Changing a minibinder against a Cytophagales deaminase

The starting design was a 90-residue minibinder with three helices, set against a largely loop-built surface of diaminohydroxyphosphoribosylaminopyrimidine deaminase from Cytophagales. All structures and changes in binding described here were computed, not measured.

Target: MSDELYMRRVLELAERGKDKVAPNPLVGCILVKDDQIIGEGWHQEYGKAHAERNAIDSVKNPELIPGSTAFVNLEPCSHYGKTPPCSDLLVHHRVKRVVISNIDPNPLVDGGGIKKLREAGIEVIVGILKQEGEALNHAFFQHMKQKIGPESIIS

Starting binder: QEYDDFYELNQAIYDSMSEEQQEYIDQFEYVGEEIYEALLDQEGDEITIEYEGEEVTKTIDELLELHREMPAKVDQIWKEAREQFLAENQ

The binder's first helix lay against target R53, P84 and the helix bearing D88, L89 and H92. Its second ran from target G81 and K82, past L108, to P23, F140 and M144. Its third met target H79, Y80, P107, L108 and K147. Each round altered the running best, initially this design.

In round 1, the L64Y variant was predicted to bind more weakly than the running best. Binder L64 had rested against target P107, whereas the tyrosine only grazed M144, and binder Y14, I35 and Y36 lost contacts too. The larger ring probably fitted this spot on the third helix poorly.

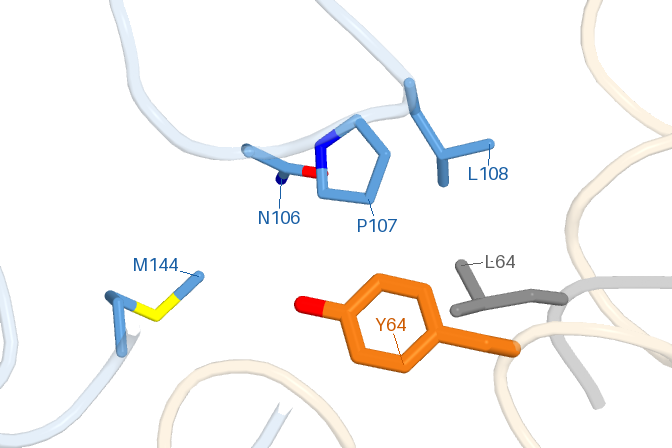
L64Y is shown near target P107 and M144, with the old side chain gray, the new one orange and target residues blue. Each close-up shows one of several predicted models, with close polar atoms joined by dashes; the text goes by what most predictions agree on, which may be fewer bonds.

Once L40N was introduced in round 2, modelled binding became weaker. Leucine on the second helix had touched target P23, F140 and M144. Asparagine kept P23 and a backbone hydrogen bond to H143 but lost F140 and M144, suggesting that a polar amide could not cover this greasy patch.

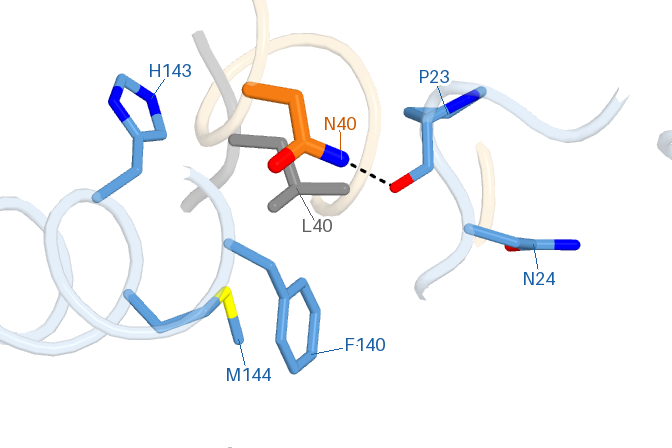
L40N is shown with target P23, F140, H143 and M144.

In round 3, I60Q+V74I compromised predicted affinity. On the third helix, I60 had leaned on target K147 and V74 had brushed target Y80. The variant could not be placed reliably, so its contacts offered no explanation.

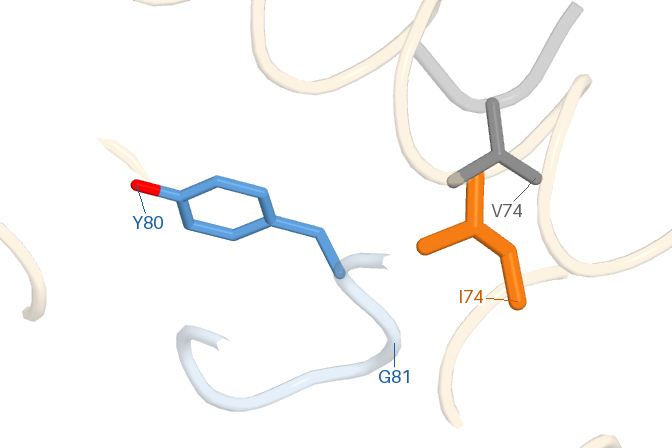
V74I is shown near target Y80 and G81, with the variant laid onto the earlier design's pose.

Round 4's E29W+D75H variant was a weaker binder in the prediction. Tryptophan still lay against target G81 and K82 but lacked the glutamate's hydrogen bond to the K82 backbone. Position 75 lost its faint touch on target H79, and binder Y14 and I25 let go of K82. Despite gains farther along the second helix, the hold on this loop seemed to suffer, though neither substitution was isolated.

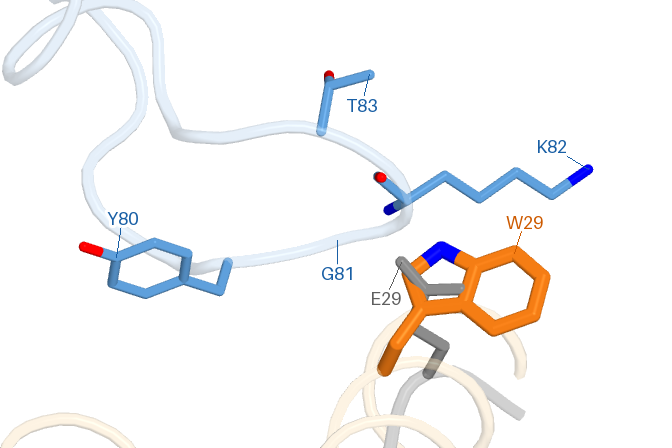
E29W is shown beside target G81 and K82.

With E29K+L64M in round 5, predicted binding became much weaker, and no trustworthy pose emerged. Lysine put a positive charge where glutamate had faced target K82, a plausible source of repulsion, but replacing the leucine against target P107 may also have mattered.

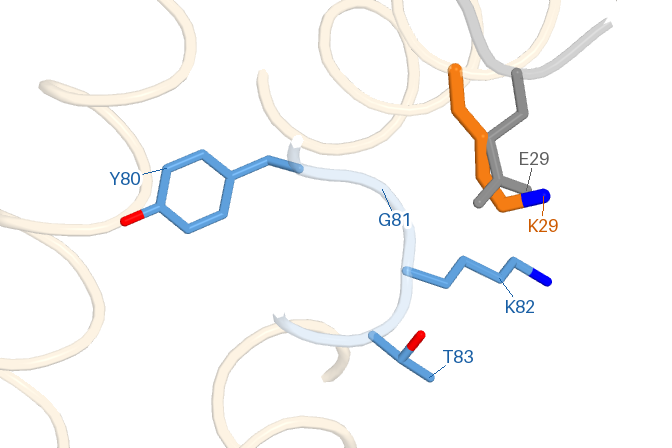
E29K is shown near target G81 and K82.

In round 6, Y7K+D75E lowered the computed affinity. Binder Y7 had touched target R53, P84 and L89, and lysine might be unwelcome beside that arginine. This remained a guess, because the placement was uncertain and position 75 changed too.

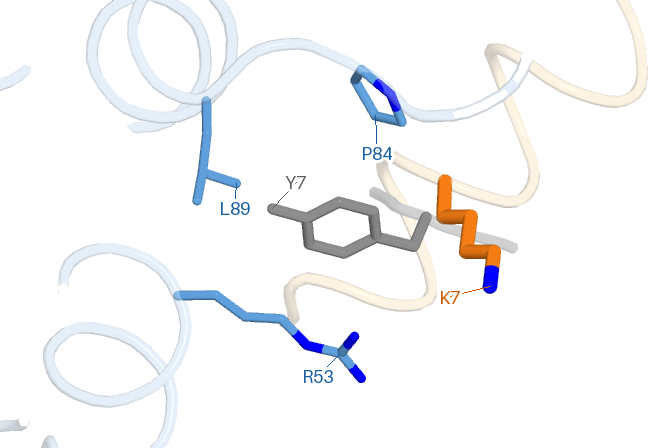
Y7K is shown with target R53, P84 and L89.

The E29N+L64A variant of round 7 was expected to bind less tightly. Both side chains became shorter, perhaps too short to reach target K82 and P107 respectively, but there was no dependable pose to confirm it.

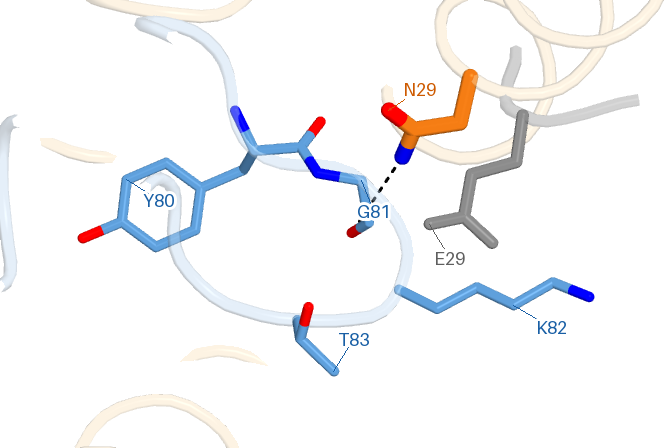
E29N is shown near target G81 and K82.

Round 8 introduced F6Q+D75N, and modelled binding became far weaker. Binder F6 had nestled among target P84, D88, L89 and H92, while D75 had little contact. Losing the aromatic ring was a reasonable suspect, although the paired change and an unresolved pose left the cause open. The starting design remained the running best.

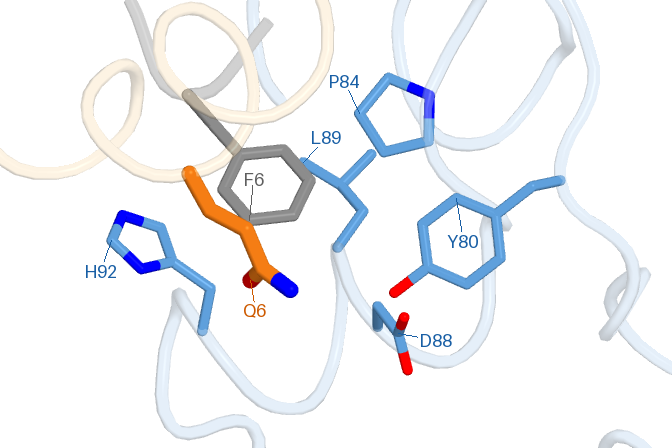
F6Q is shown with target P84, D88, L89 and H92.

In round 9, D26A boosted predicted affinity. Aspartate on the second helix had formed a salt bridge with target K82, which alanine scarcely reached. Elsewhere, binder Y36 moved its hydrogen bond from target N24 to the P23 backbone. These contacts did not clearly explain the gain, although exposed salt bridges often contribute little and alanine favors helices. D26A was carried forward.

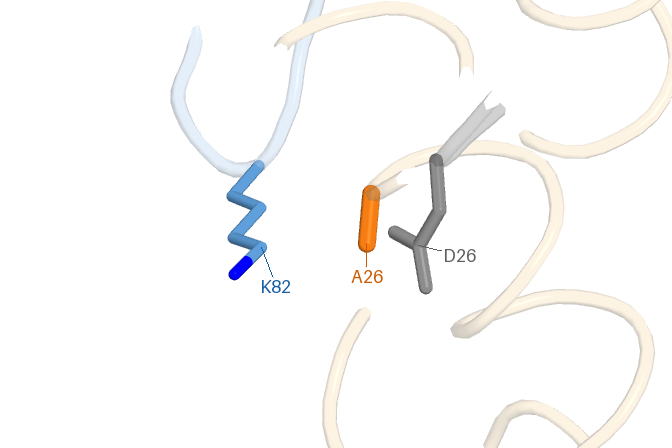
D26A is shown with target K82.

Round 10's F6Y+G32E variant was predicted to be a stronger binder than the running best. Tyrosine kept the ring against target P84, L89 and H92, though not D88. Glycine had hardly reached target L108, but glutamate lay against it and hydrogen-bonded to target H79. Filling that space on the second helix plausibly helped, yet the credit could not be divided. Both substitutions were kept.

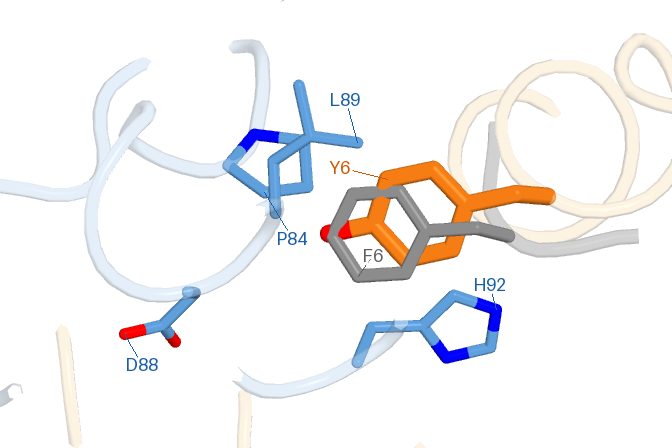
F6Y is shown among target P84, D88, L89 and H92.

Once E32V was made in round 11, the binder was expected to hold less tightly. Valine retained the contact with target L108 but could not hydrogen-bond to H79, suggesting that the glutamate's polar tip was useful.

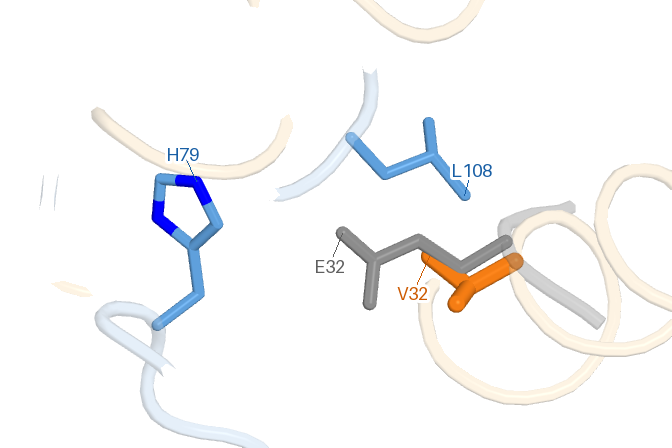
E32V is shown with target H79 and L108.

In round 12, L39Y compromised modelled affinity. Tyrosine touched the same target residues as leucine, P107, M144 and K147, but binder L64 lost its contact with P107. The bulkier ring may have crowded that neighbor away.

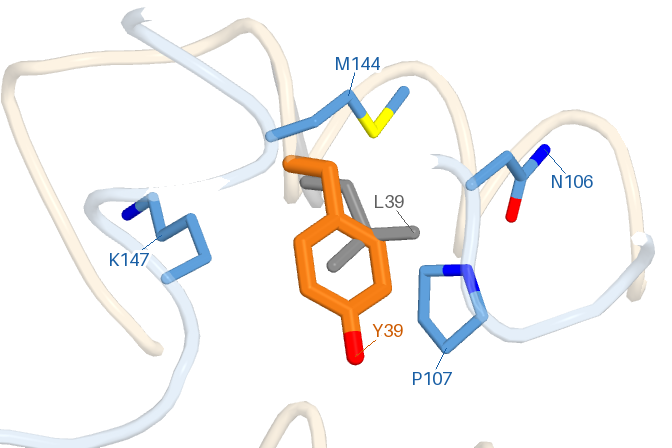
L39Y is shown among target P107, M144 and K147.

The Y7D variant of round 13 was a stronger binder in the prediction. Tyrosine had rested against target R53 and L89, whereas aspartate gave up L89 and formed a salt bridge with R53. Binder Y6 also gained a hydrogen bond to target D88, and binder W78 reached T83. A complementary charge apparently suited this spot better than a ring, and Y7D joined the running best.

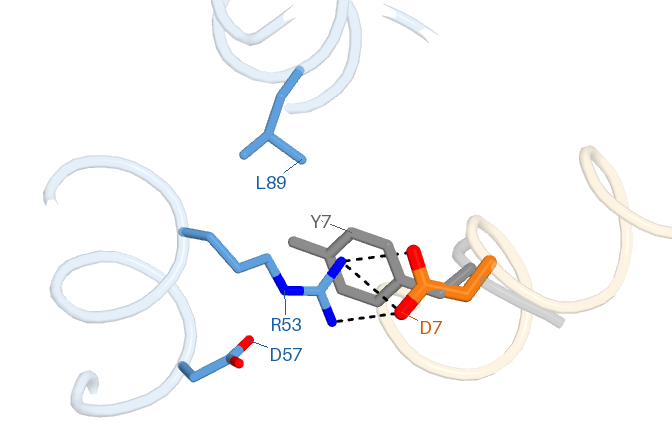
Y7D is shown with target R53, D57 and L89.

With E32W in round 14, computed binding became much weaker. Tryptophan touched target H79 and L108 but, like valine, lacked the hydrogen bond to H79. Distant contacts also went, those of binder Y6 with P84 and D88 and of binder I60 with K147, so its bulk may have disturbed the wider fit.

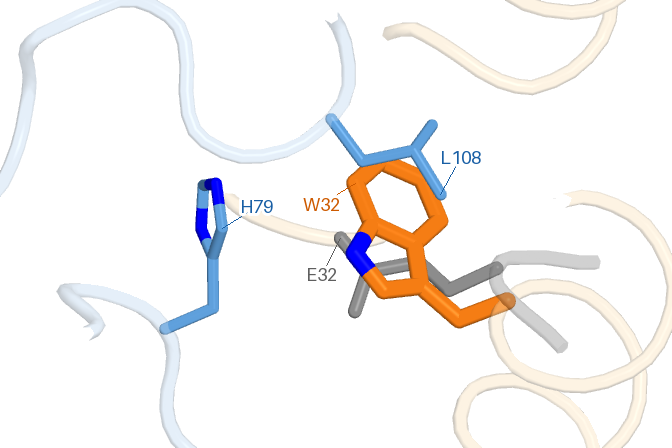
E32W is shown with target H79 and L108.

In round 15, L39D sharply reduced predicted affinity. Aspartate kept no lasting contact where leucine had met target P107, M144 and K147. The binder settled differently, with its E32 and I35 leaving target L108 and its D7 nearing the like-charged target D57. A short, charged side chain probably could not stand in for leucine on this nonpolar surface.

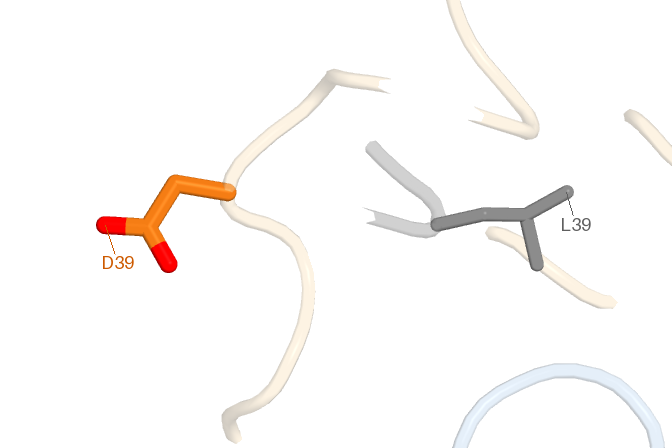
L39D is shown with the old binder laid onto the new pose, with no target residue close enough to be drawn.

Round 16's E37N+P71A variant was about the same as the running best in predicted binding. Position 37 went from no regular contact to a light touch on target P23, and alanine met target H79 as proline had. Binder Y36 gained contacts while binder Y6 and E32 lost their hydrogen bonds, changes that may have offset one another. The pair was not kept.

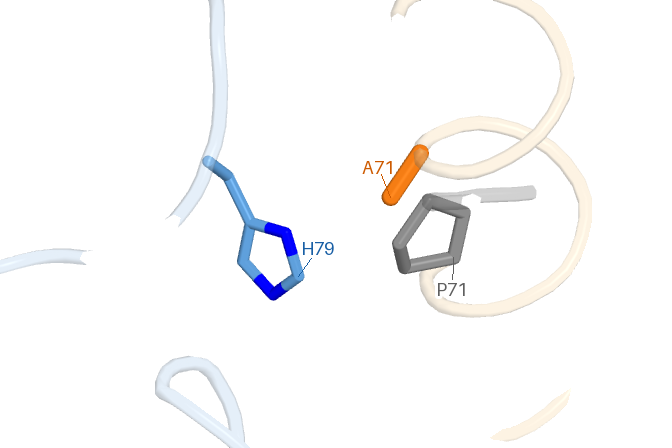
P71A is shown beside target H79.

The best design overall came from round 13 and carried F6Y+Y7D+D26A+G32E. It was predicted to bind far better than the start, with a confidently modelled interface.

Final binder: QEYDDYDELNQAIYDSMSEEQQEYIAQFEYVEEEIYEALLDQEGDEITIEYEGEEVTKTIDELLELHREMPAKVDQIWKEAREQFLAENQ

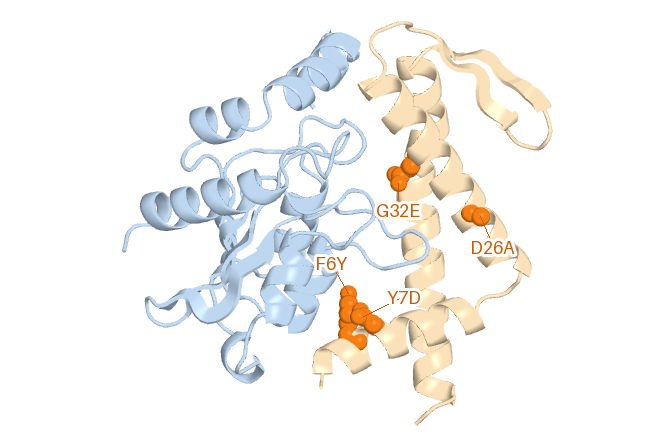
The final complex is shown with the target pale blue, the binder pale orange and side chains that differ from the start as orange spheres.

For this target, the predictions favored leucine at binder positions 39, 40 and 64, covering target P23, P107, F140 and M144. They favored aspartate at binder 7 opposite target R53, and glutamate at binder 32, long enough to lie against target L108 while hydrogen-bonding to H79. Alanine was preferred at binder 26, even at the cost of a salt bridge. Less certainly, since these positions changed only in pairs, they favored an aromatic ring at binder 6 against target P84, L89 and H92, and glutamate at binder 29 beside target K82. The changes to avoid were the polar replacements at binder 39 and 40, larger rings at 39 and 64, valine or tryptophan at 32, and possibly lysine facing target R53 or K82.